Biochemist: How does a binder grip a surface where methionine and valine sit among arginines, histidines and acids, so that covering the greasy parts also takes water away from charges? That is the problem at this largely helical site on a bacterial DUF86 domain-containing protein.

The target is: MADIPERDAALLLDMLLAARDALEFTDGLTKERFLSSRLHQNAIIRSLEVIGEAAGRVSTESTSTLPVIPWRAVTGMRHRLIHGYATVDLEMVWEVVNEEIAPLIDILEPLVPADDDTDE

The starting minibinder, 92 residues long, is: MKELVKEFRELSKKSEKARELFIRILKERGYSKVKVDVDGEIVWVDVKTPEGRYYFLAVDPDDDEGSLAEIKDAEKVLKRYIEEAKELERRV

Structural biologist: All structures and outcomes here are computed predictions, untested by experiment. Every mutation is in the binder, and each mutant is compared with the template, the best design so far.

Biochemist: Would I regret ordering Tyr54His?

Structural biologist: Probably; predicted binding is far worse. Tyr54, on the binder's third strand, lies against target Met92, Glu95, Val96 and Glu100, hydrogen-bonding to Glu95 and, through backbone, Glu100. The mutant has no reliable placement, perhaps because histidine cannot span this partly greasy, partly acidic patch.

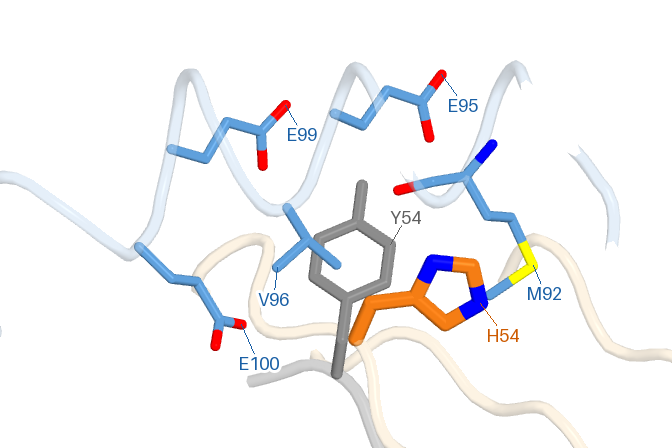
Tyr54His is overlaid on the template's pose, with the old side chain gray, the new one orange and target residues, including Met92 and Glu95, blue. Throughout, dashed lines are the polar contacts of just the one model drawn; the text counts only contacts that most of the models share.

Biochemist: Is Asp46Ser + Arg53Lys + Tyr54Val a gain, a loss or neutral?

Structural biologist: A large predicted loss, with no dependable complex. Besides Tyr54, it replaces second-strand Asp46, which forms a salt bridge with target Arg80, and Arg53, which touches target Pro70. Their effects cannot be separated.

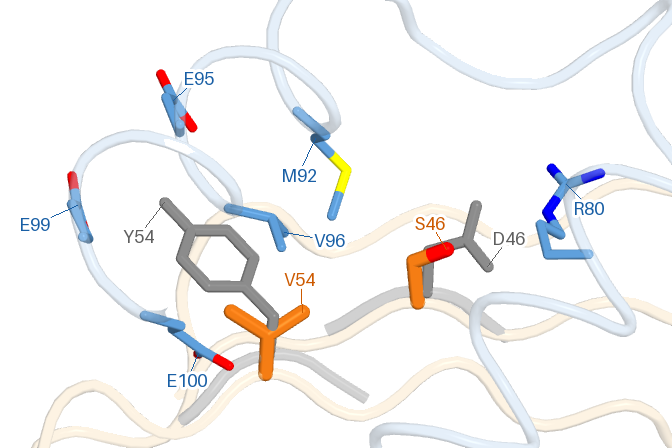
Tyr54Val and Asp46Ser are overlaid on the template's pose near target Arg80, Met92 and Glu95.

Biochemist: How does Trp44Glu + Tyr55Ile + Gly66Gln + Glu70Gln compare in affinity?

Structural biologist: It is predicted to fall far short, and its docking is uncertain. In the template, second-strand Trp44 covers target His79, Arg80, His83 and Gly84. Binder Tyr55 meets target Ala73, while loop residue Glu70 pairs with target Arg72, which binder Gly66 only grazes.

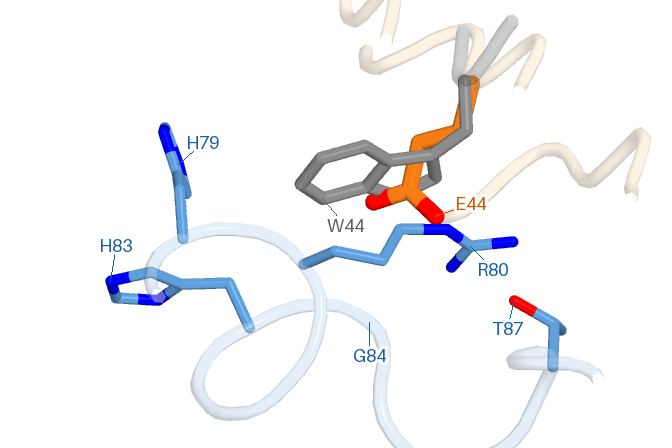
Trp44Glu is overlaid on the template's pose near target His79, Arg80 and His83.

Biochemist: Describe how Asp37Gln binds.

Structural biologist: More tightly, by prediction, so it becomes the template. This first-strand position trades a salt bridge with target Arg80 for hydrogen bonds to that arginine and the target's Thr87 backbone. Binder Lys35 leaves that backbone and the like-charged Arg80 to pair with target Asp89, which may explain the gain.

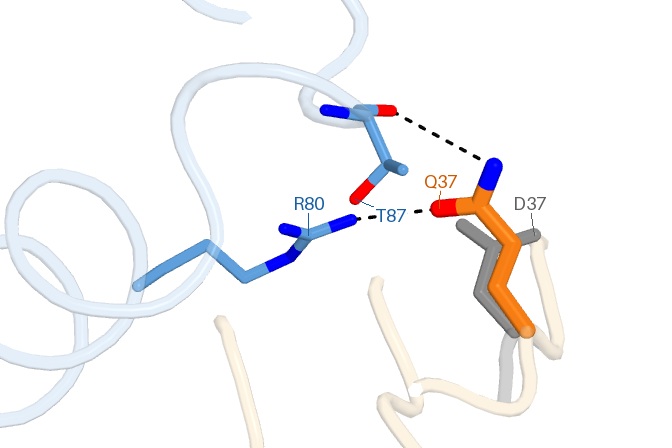
Asp37Gln is shown with target Arg80 and Thr87.

Biochemist: Would Gln37Ala + Trp44Glu + Phe56Met + Gly66Trp be a regrettable order?

Structural biologist: Probably; modelled binding drops sharply, with no trustworthy arrangement. Gone are the binder's Gln37 amide, Trp44 ring and third-strand Phe56 ring, which nestles among target Met77, Arg80, Met92 and Val96.

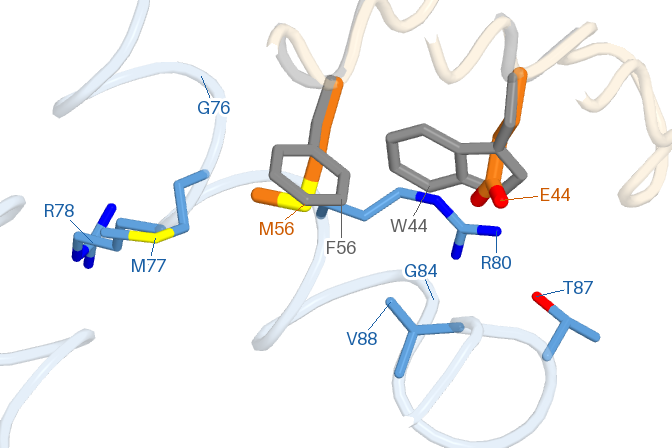
Phe56Met and Trp44Glu are overlaid on the template's pose near target Met77 and Arg80.

Biochemist: Label Trp44Gln + Lys48Arg + Phe56Arg + Ala58Gln as gain, loss or neutral.

Structural biologist: A large computed loss, without a credible complex. Polar groups replace two packing rings, a plausible cause. The binder also changes at Lys48, which pairs with target Glu99, and Ala58, which brushes target His79.

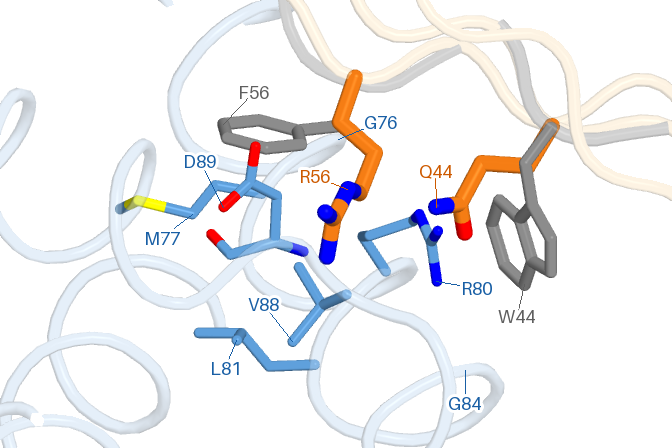
Phe56Arg and Trp44Gln are overlaid on the template's pose near target Met77, Arg80 and Gly84.

Biochemist: How does Lys33Tyr + Asp39Glu + Trp44Gln + Glu70Asp measure up?

Structural biologist: Far below the template in predicted affinity, with its position unresolved. Both acid swaps preserve charge, but the binder gives up Trp44 and the salt bridge from its loop residue Lys33 to target Glu95.

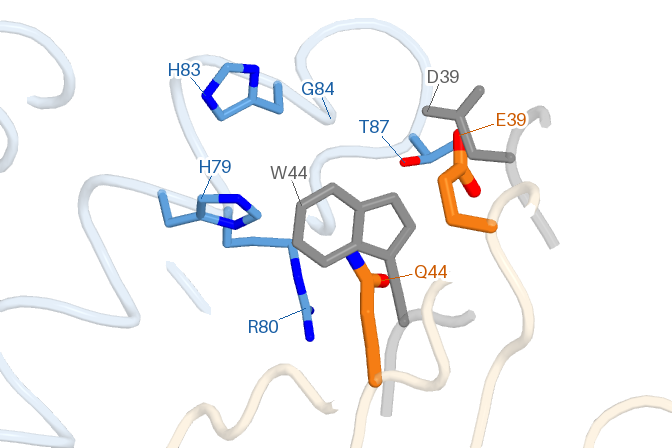
Trp44Gln and Asp39Glu appear with target His79, His83 and Gly84.

Biochemist: Describe the binding of Ile42Tyr.

Structural biologist: It is expected to bind about as the template does, so it is not kept. Second-strand Ile42 has no steady target contact, whereas tyrosine rests on target His83 and hydrogen-bonds to it. Binder Tyr54 loses its hold on target Glu99, possibly offsetting that.

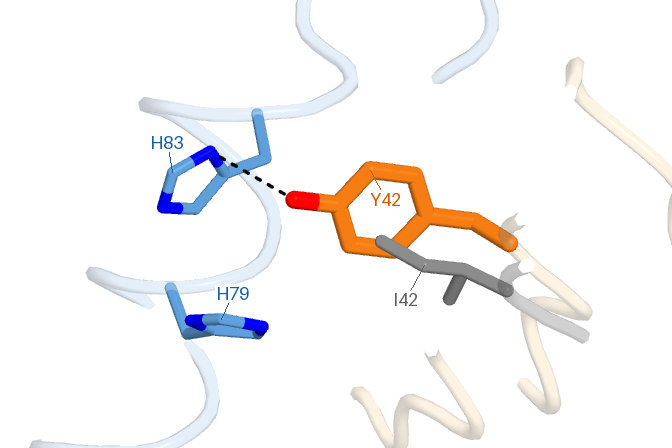
Ile42Tyr is shown with target His79 and His83.

Biochemist: Is Lys33Arg + Tyr54Gly + Phe56Arg something I'd regret?

Structural biologist: Probably; predicted binding is much weaker, with no clear docking. Position 33 stays positive, but two binder rings covering target Met92 and Val96 disappear, which likely costs hydrophobic packing.

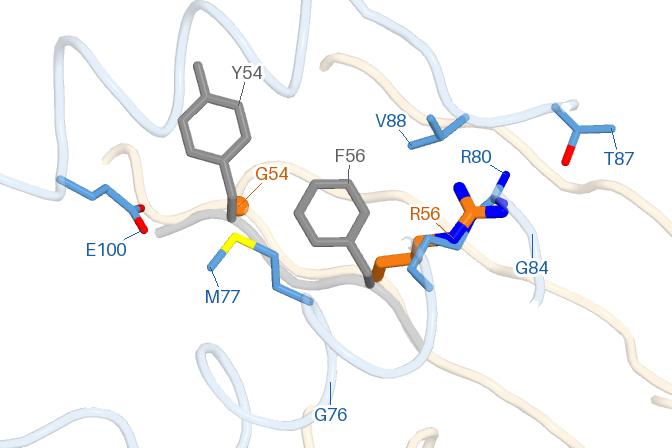
Tyr54Gly and Phe56Arg are overlaid on the template's pose near target Met77, Arg80 and Glu100.

Biochemist: Gain, loss or neutral for Asp39Glu + Ile42Tyr + Tyr81Phe?

Structural biologist: A predicted gain, and all three carry forward. First-strand Asp39 only skims target His83 and Gly84; the longer glutamate lies against target Gly84 and Thr87, hydrogen-bonding to the latter. Binder Tyr42 meets target His79 and His83. Position 81, in the binder's third helix, has no steady contact either way.

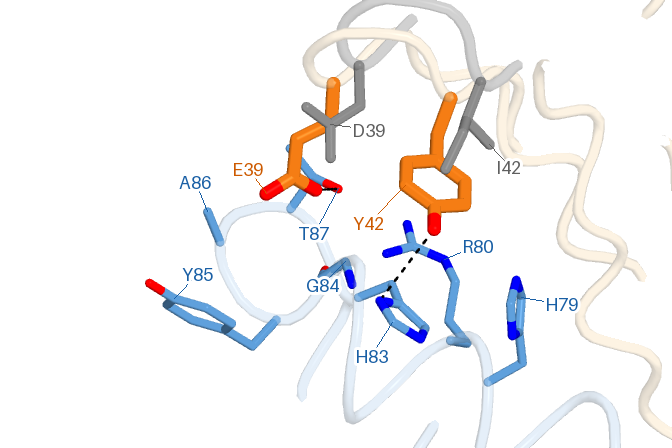
Asp39Glu and Ile42Tyr appear with target His79, His83, Gly84 and Thr87.

Biochemist: I would like to know how Tyr42Ile compares.

Structural biologist: It falls short in predicted affinity, losing the packing against target His79 and His83. This isolates a benefit from Tyr42 in this template, although adding it alone to the previous one is neutral.

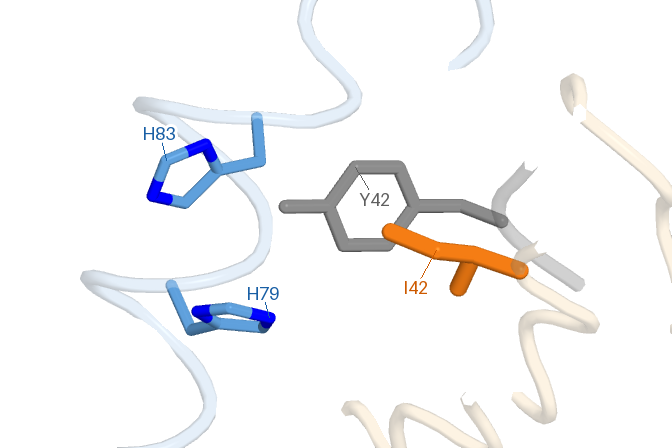
Tyr42Ile is shown with target His79 and His83.

Biochemist: How does Lys33Asn + Gln37Asp + Trp44Phe + Phe56Trp bind?

Structural biologist: Far more weakly, by prediction, with no convincing placement. The binder loses the lysine paired with target Glu95 and alters three residues touching target Arg80. Keeping its positions 44 and 56 aromatic is not enough in this combination.

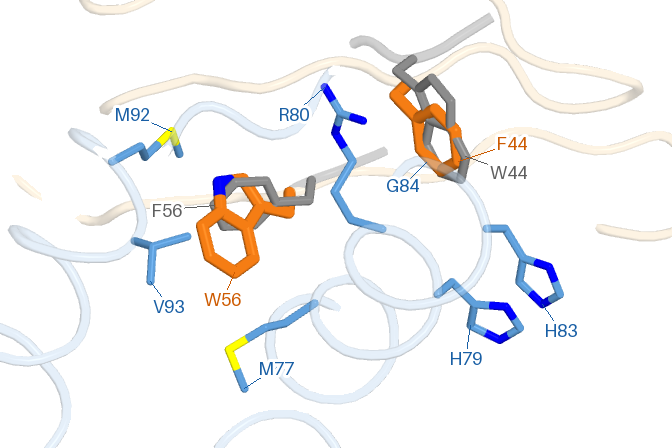
Phe56Trp and Trp44Phe appear with target Met77, Arg80 and His83.

Biochemist: Would I regret Trp44Phe + Phe56Asp + Ala58Gly + Asp60Glu?

Structural biologist: Probably; computed binding is far worse, and the complex is ill defined. Binder Ala58 and Asp60 offer little contact, so I suspect the smaller ring at 44 or the carboxylate at 56, facing the target's methionines.

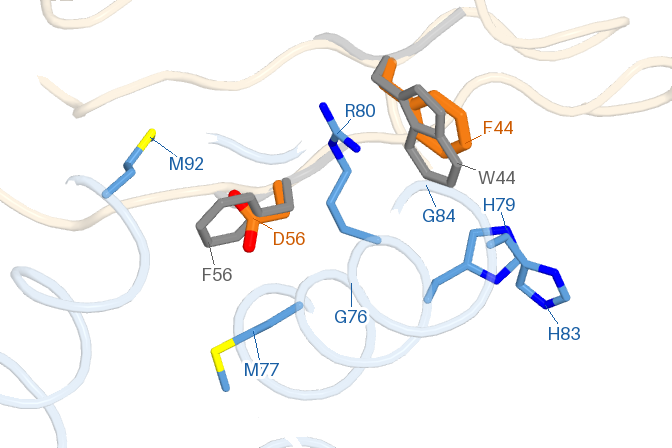
Trp44Phe and Phe56Asp are overlaid on the template's pose near target Met77, Arg80 and Met92.

Biochemist: How would you label Trp44Tyr?

Structural biologist: A large predicted loss. Tyrosine still touches target Arg80 and Gly84 and hydrogen-bonds to the target's His83 backbone, but no longer packs against target His79 or His83. Binder Glu39, Arg53 and Tyr55 also shed contacts. The broad indole seems to matter more than that hydrogen bond.

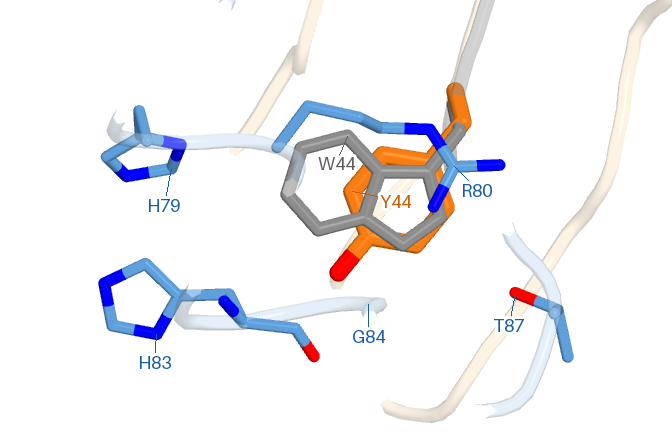
Trp44Tyr is shown with target His79, Arg80, His83 and Gly84.

Biochemist: Where does Lys6Arg + Gln37Asp + Asp64Glu stand against the template?

Structural biologist: Far short in modelled affinity, with no reliable docking. Binder Gln37 hydrogen-bonds to target Arg80, while the binder's first-helix Lys6 and loop Asp64 lack steady target contacts. These contacts don't explain so large a drop.

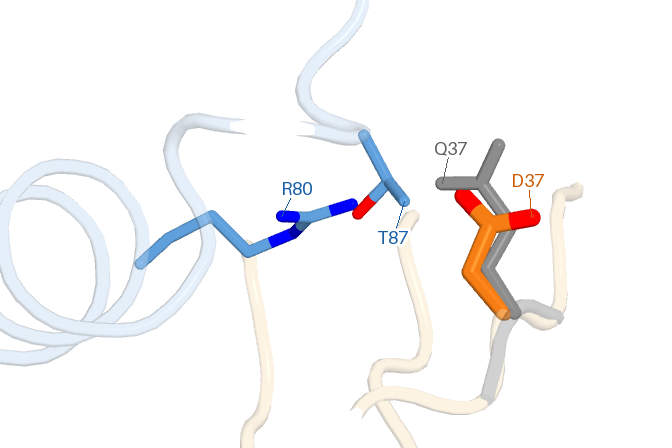
Gln37Asp is overlaid on the template's pose near target Arg80 and Thr87.

Biochemist: Describe how Glu39Gln + Tyr42Phe + Arg53Leu binds.

Structural biologist: More weakly, as modelled. Binder Gln39 hydrogen-bonds to target Thr87 and the His83 backbone, Phe42 retains both target histidines, and Leu53 keeps target Pro70 but loses Ala73. Two charges and a hydroxyl go together, so the cause is unclear.

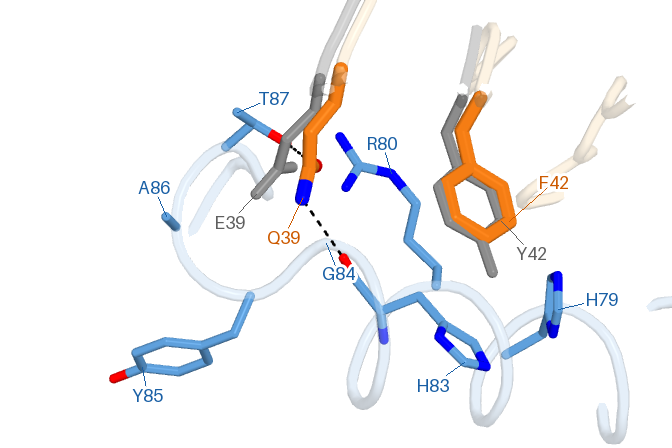
Glu39Gln and Tyr42Phe appear with target His79, His83 and Thr87.

Biochemist: Is Tyr54Leu an order I'd regret?

Structural biologist: Probably; predicted binding is far worse. Leucine still touches target Met92, Glu95 and Val96 and keeps the backbone bond to Glu100, but loses the Glu95 hydrogen bond and Glu100 packing. Other contacts shift too. Hydrophobicity alone appears insufficient here.

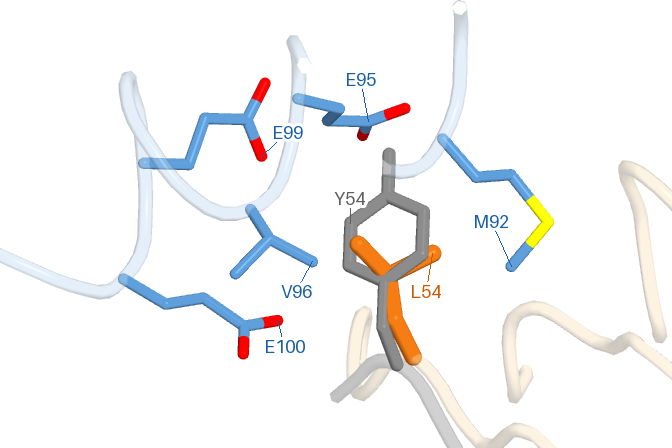
Tyr54Leu is shown with target Met92, Glu95, Val96 and Glu100.

Biochemist: Is Lys6Arg + Phe8Met + Gln37Asp + Ala69Ser a gain, a loss or neutral?

Structural biologist: A predicted gain, making it the template. Binder Asp37 regains its salt bridge with target Arg80, and binder Glu39 adds hydrogen bonds to the target's Ala86 and Thr87 backbone, though binder Lys35 releases target Asp89. Ser69, in a binder loop, grazes target Arg72; positions 6 and 8 make no steady contact. No single mutation earns the credit, and since Lys6Arg + Gln37Asp fares badly alongside Asp64Glu, context seems to matter.

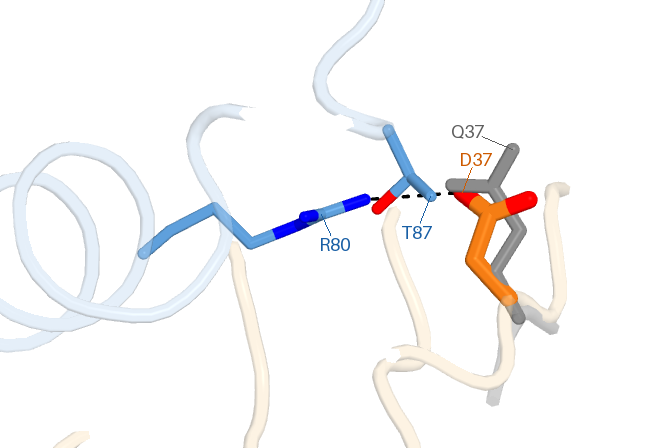
Gln37Asp is shown with target Arg80 and Thr87.

Biochemist: How does Lys48Asn compare in affinity?

Structural biologist: It is predicted to fall far short, with no dependable placement. Second-strand Lys48 forms a salt bridge with target Glu99, which short, neutral asparagine presumably cannot replace.

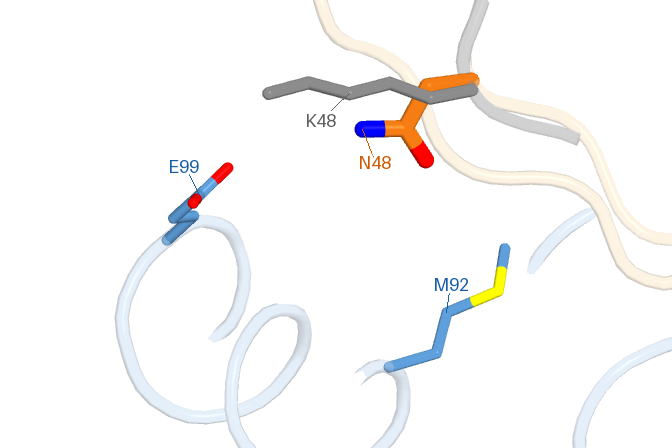
Lys48Asn is overlaid on the template's pose near target Met92 and Glu99.

Biochemist: Which design comes out best overall?

Structural biologist: The one carrying Lys6Arg + Phe8Met + Asp39Glu + Ile42Tyr + Ala69Ser + Tyr81Phe, with position 37 back at aspartate. Its interface is confidently modelled, and it is predicted to bind far better than the start.

Its sequence is: MKELVREMRELSKKSEKARELFIRILKERGYSKVKVDVEGEYVWVDVKTPEGRYYFLAVDPDDDEGSLSEIKDAEKVLKRFIEEAKELERRV

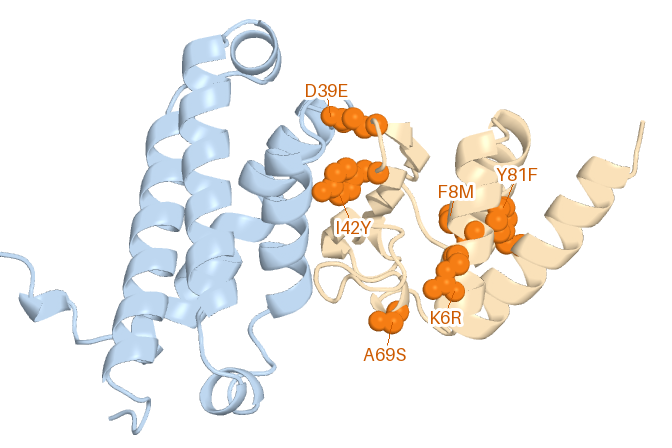
The whole final complex shows the target pale blue, the binder pale orange and side chains differing from the start as orange spheres.

Biochemist: So what does this target want from a binder?

Structural biologist: The predictions favor strands presenting aromatic rings bordered by complementary charges. Single mutations make the clearest case for the binder's broad Trp44 against target His79 and His83, its hydrogen-bonding Tyr54 across target Met92, Glu95 and Val96, and its positive Lys48 opposite target Glu99. Binder Tyr42 can add packing against those histidines. Binder Phe56 appears suited to the target's methionines, though it is never changed alone.

Around them, the favored design sets its Asp37 and Asp46 against target Arg80, its Glu70 against target Arg72, its Lys33 against target Glu95 and its Glu39 along the target loop at Ala86 and Thr87. Position 37 takes glutamine or aspartate, depending on context. The predictions argue against shrinking Trp44, replacing Tyr54 with a smaller or purely aliphatic side chain, removing the charge at 48 and, more tentatively, putting a charge at 56.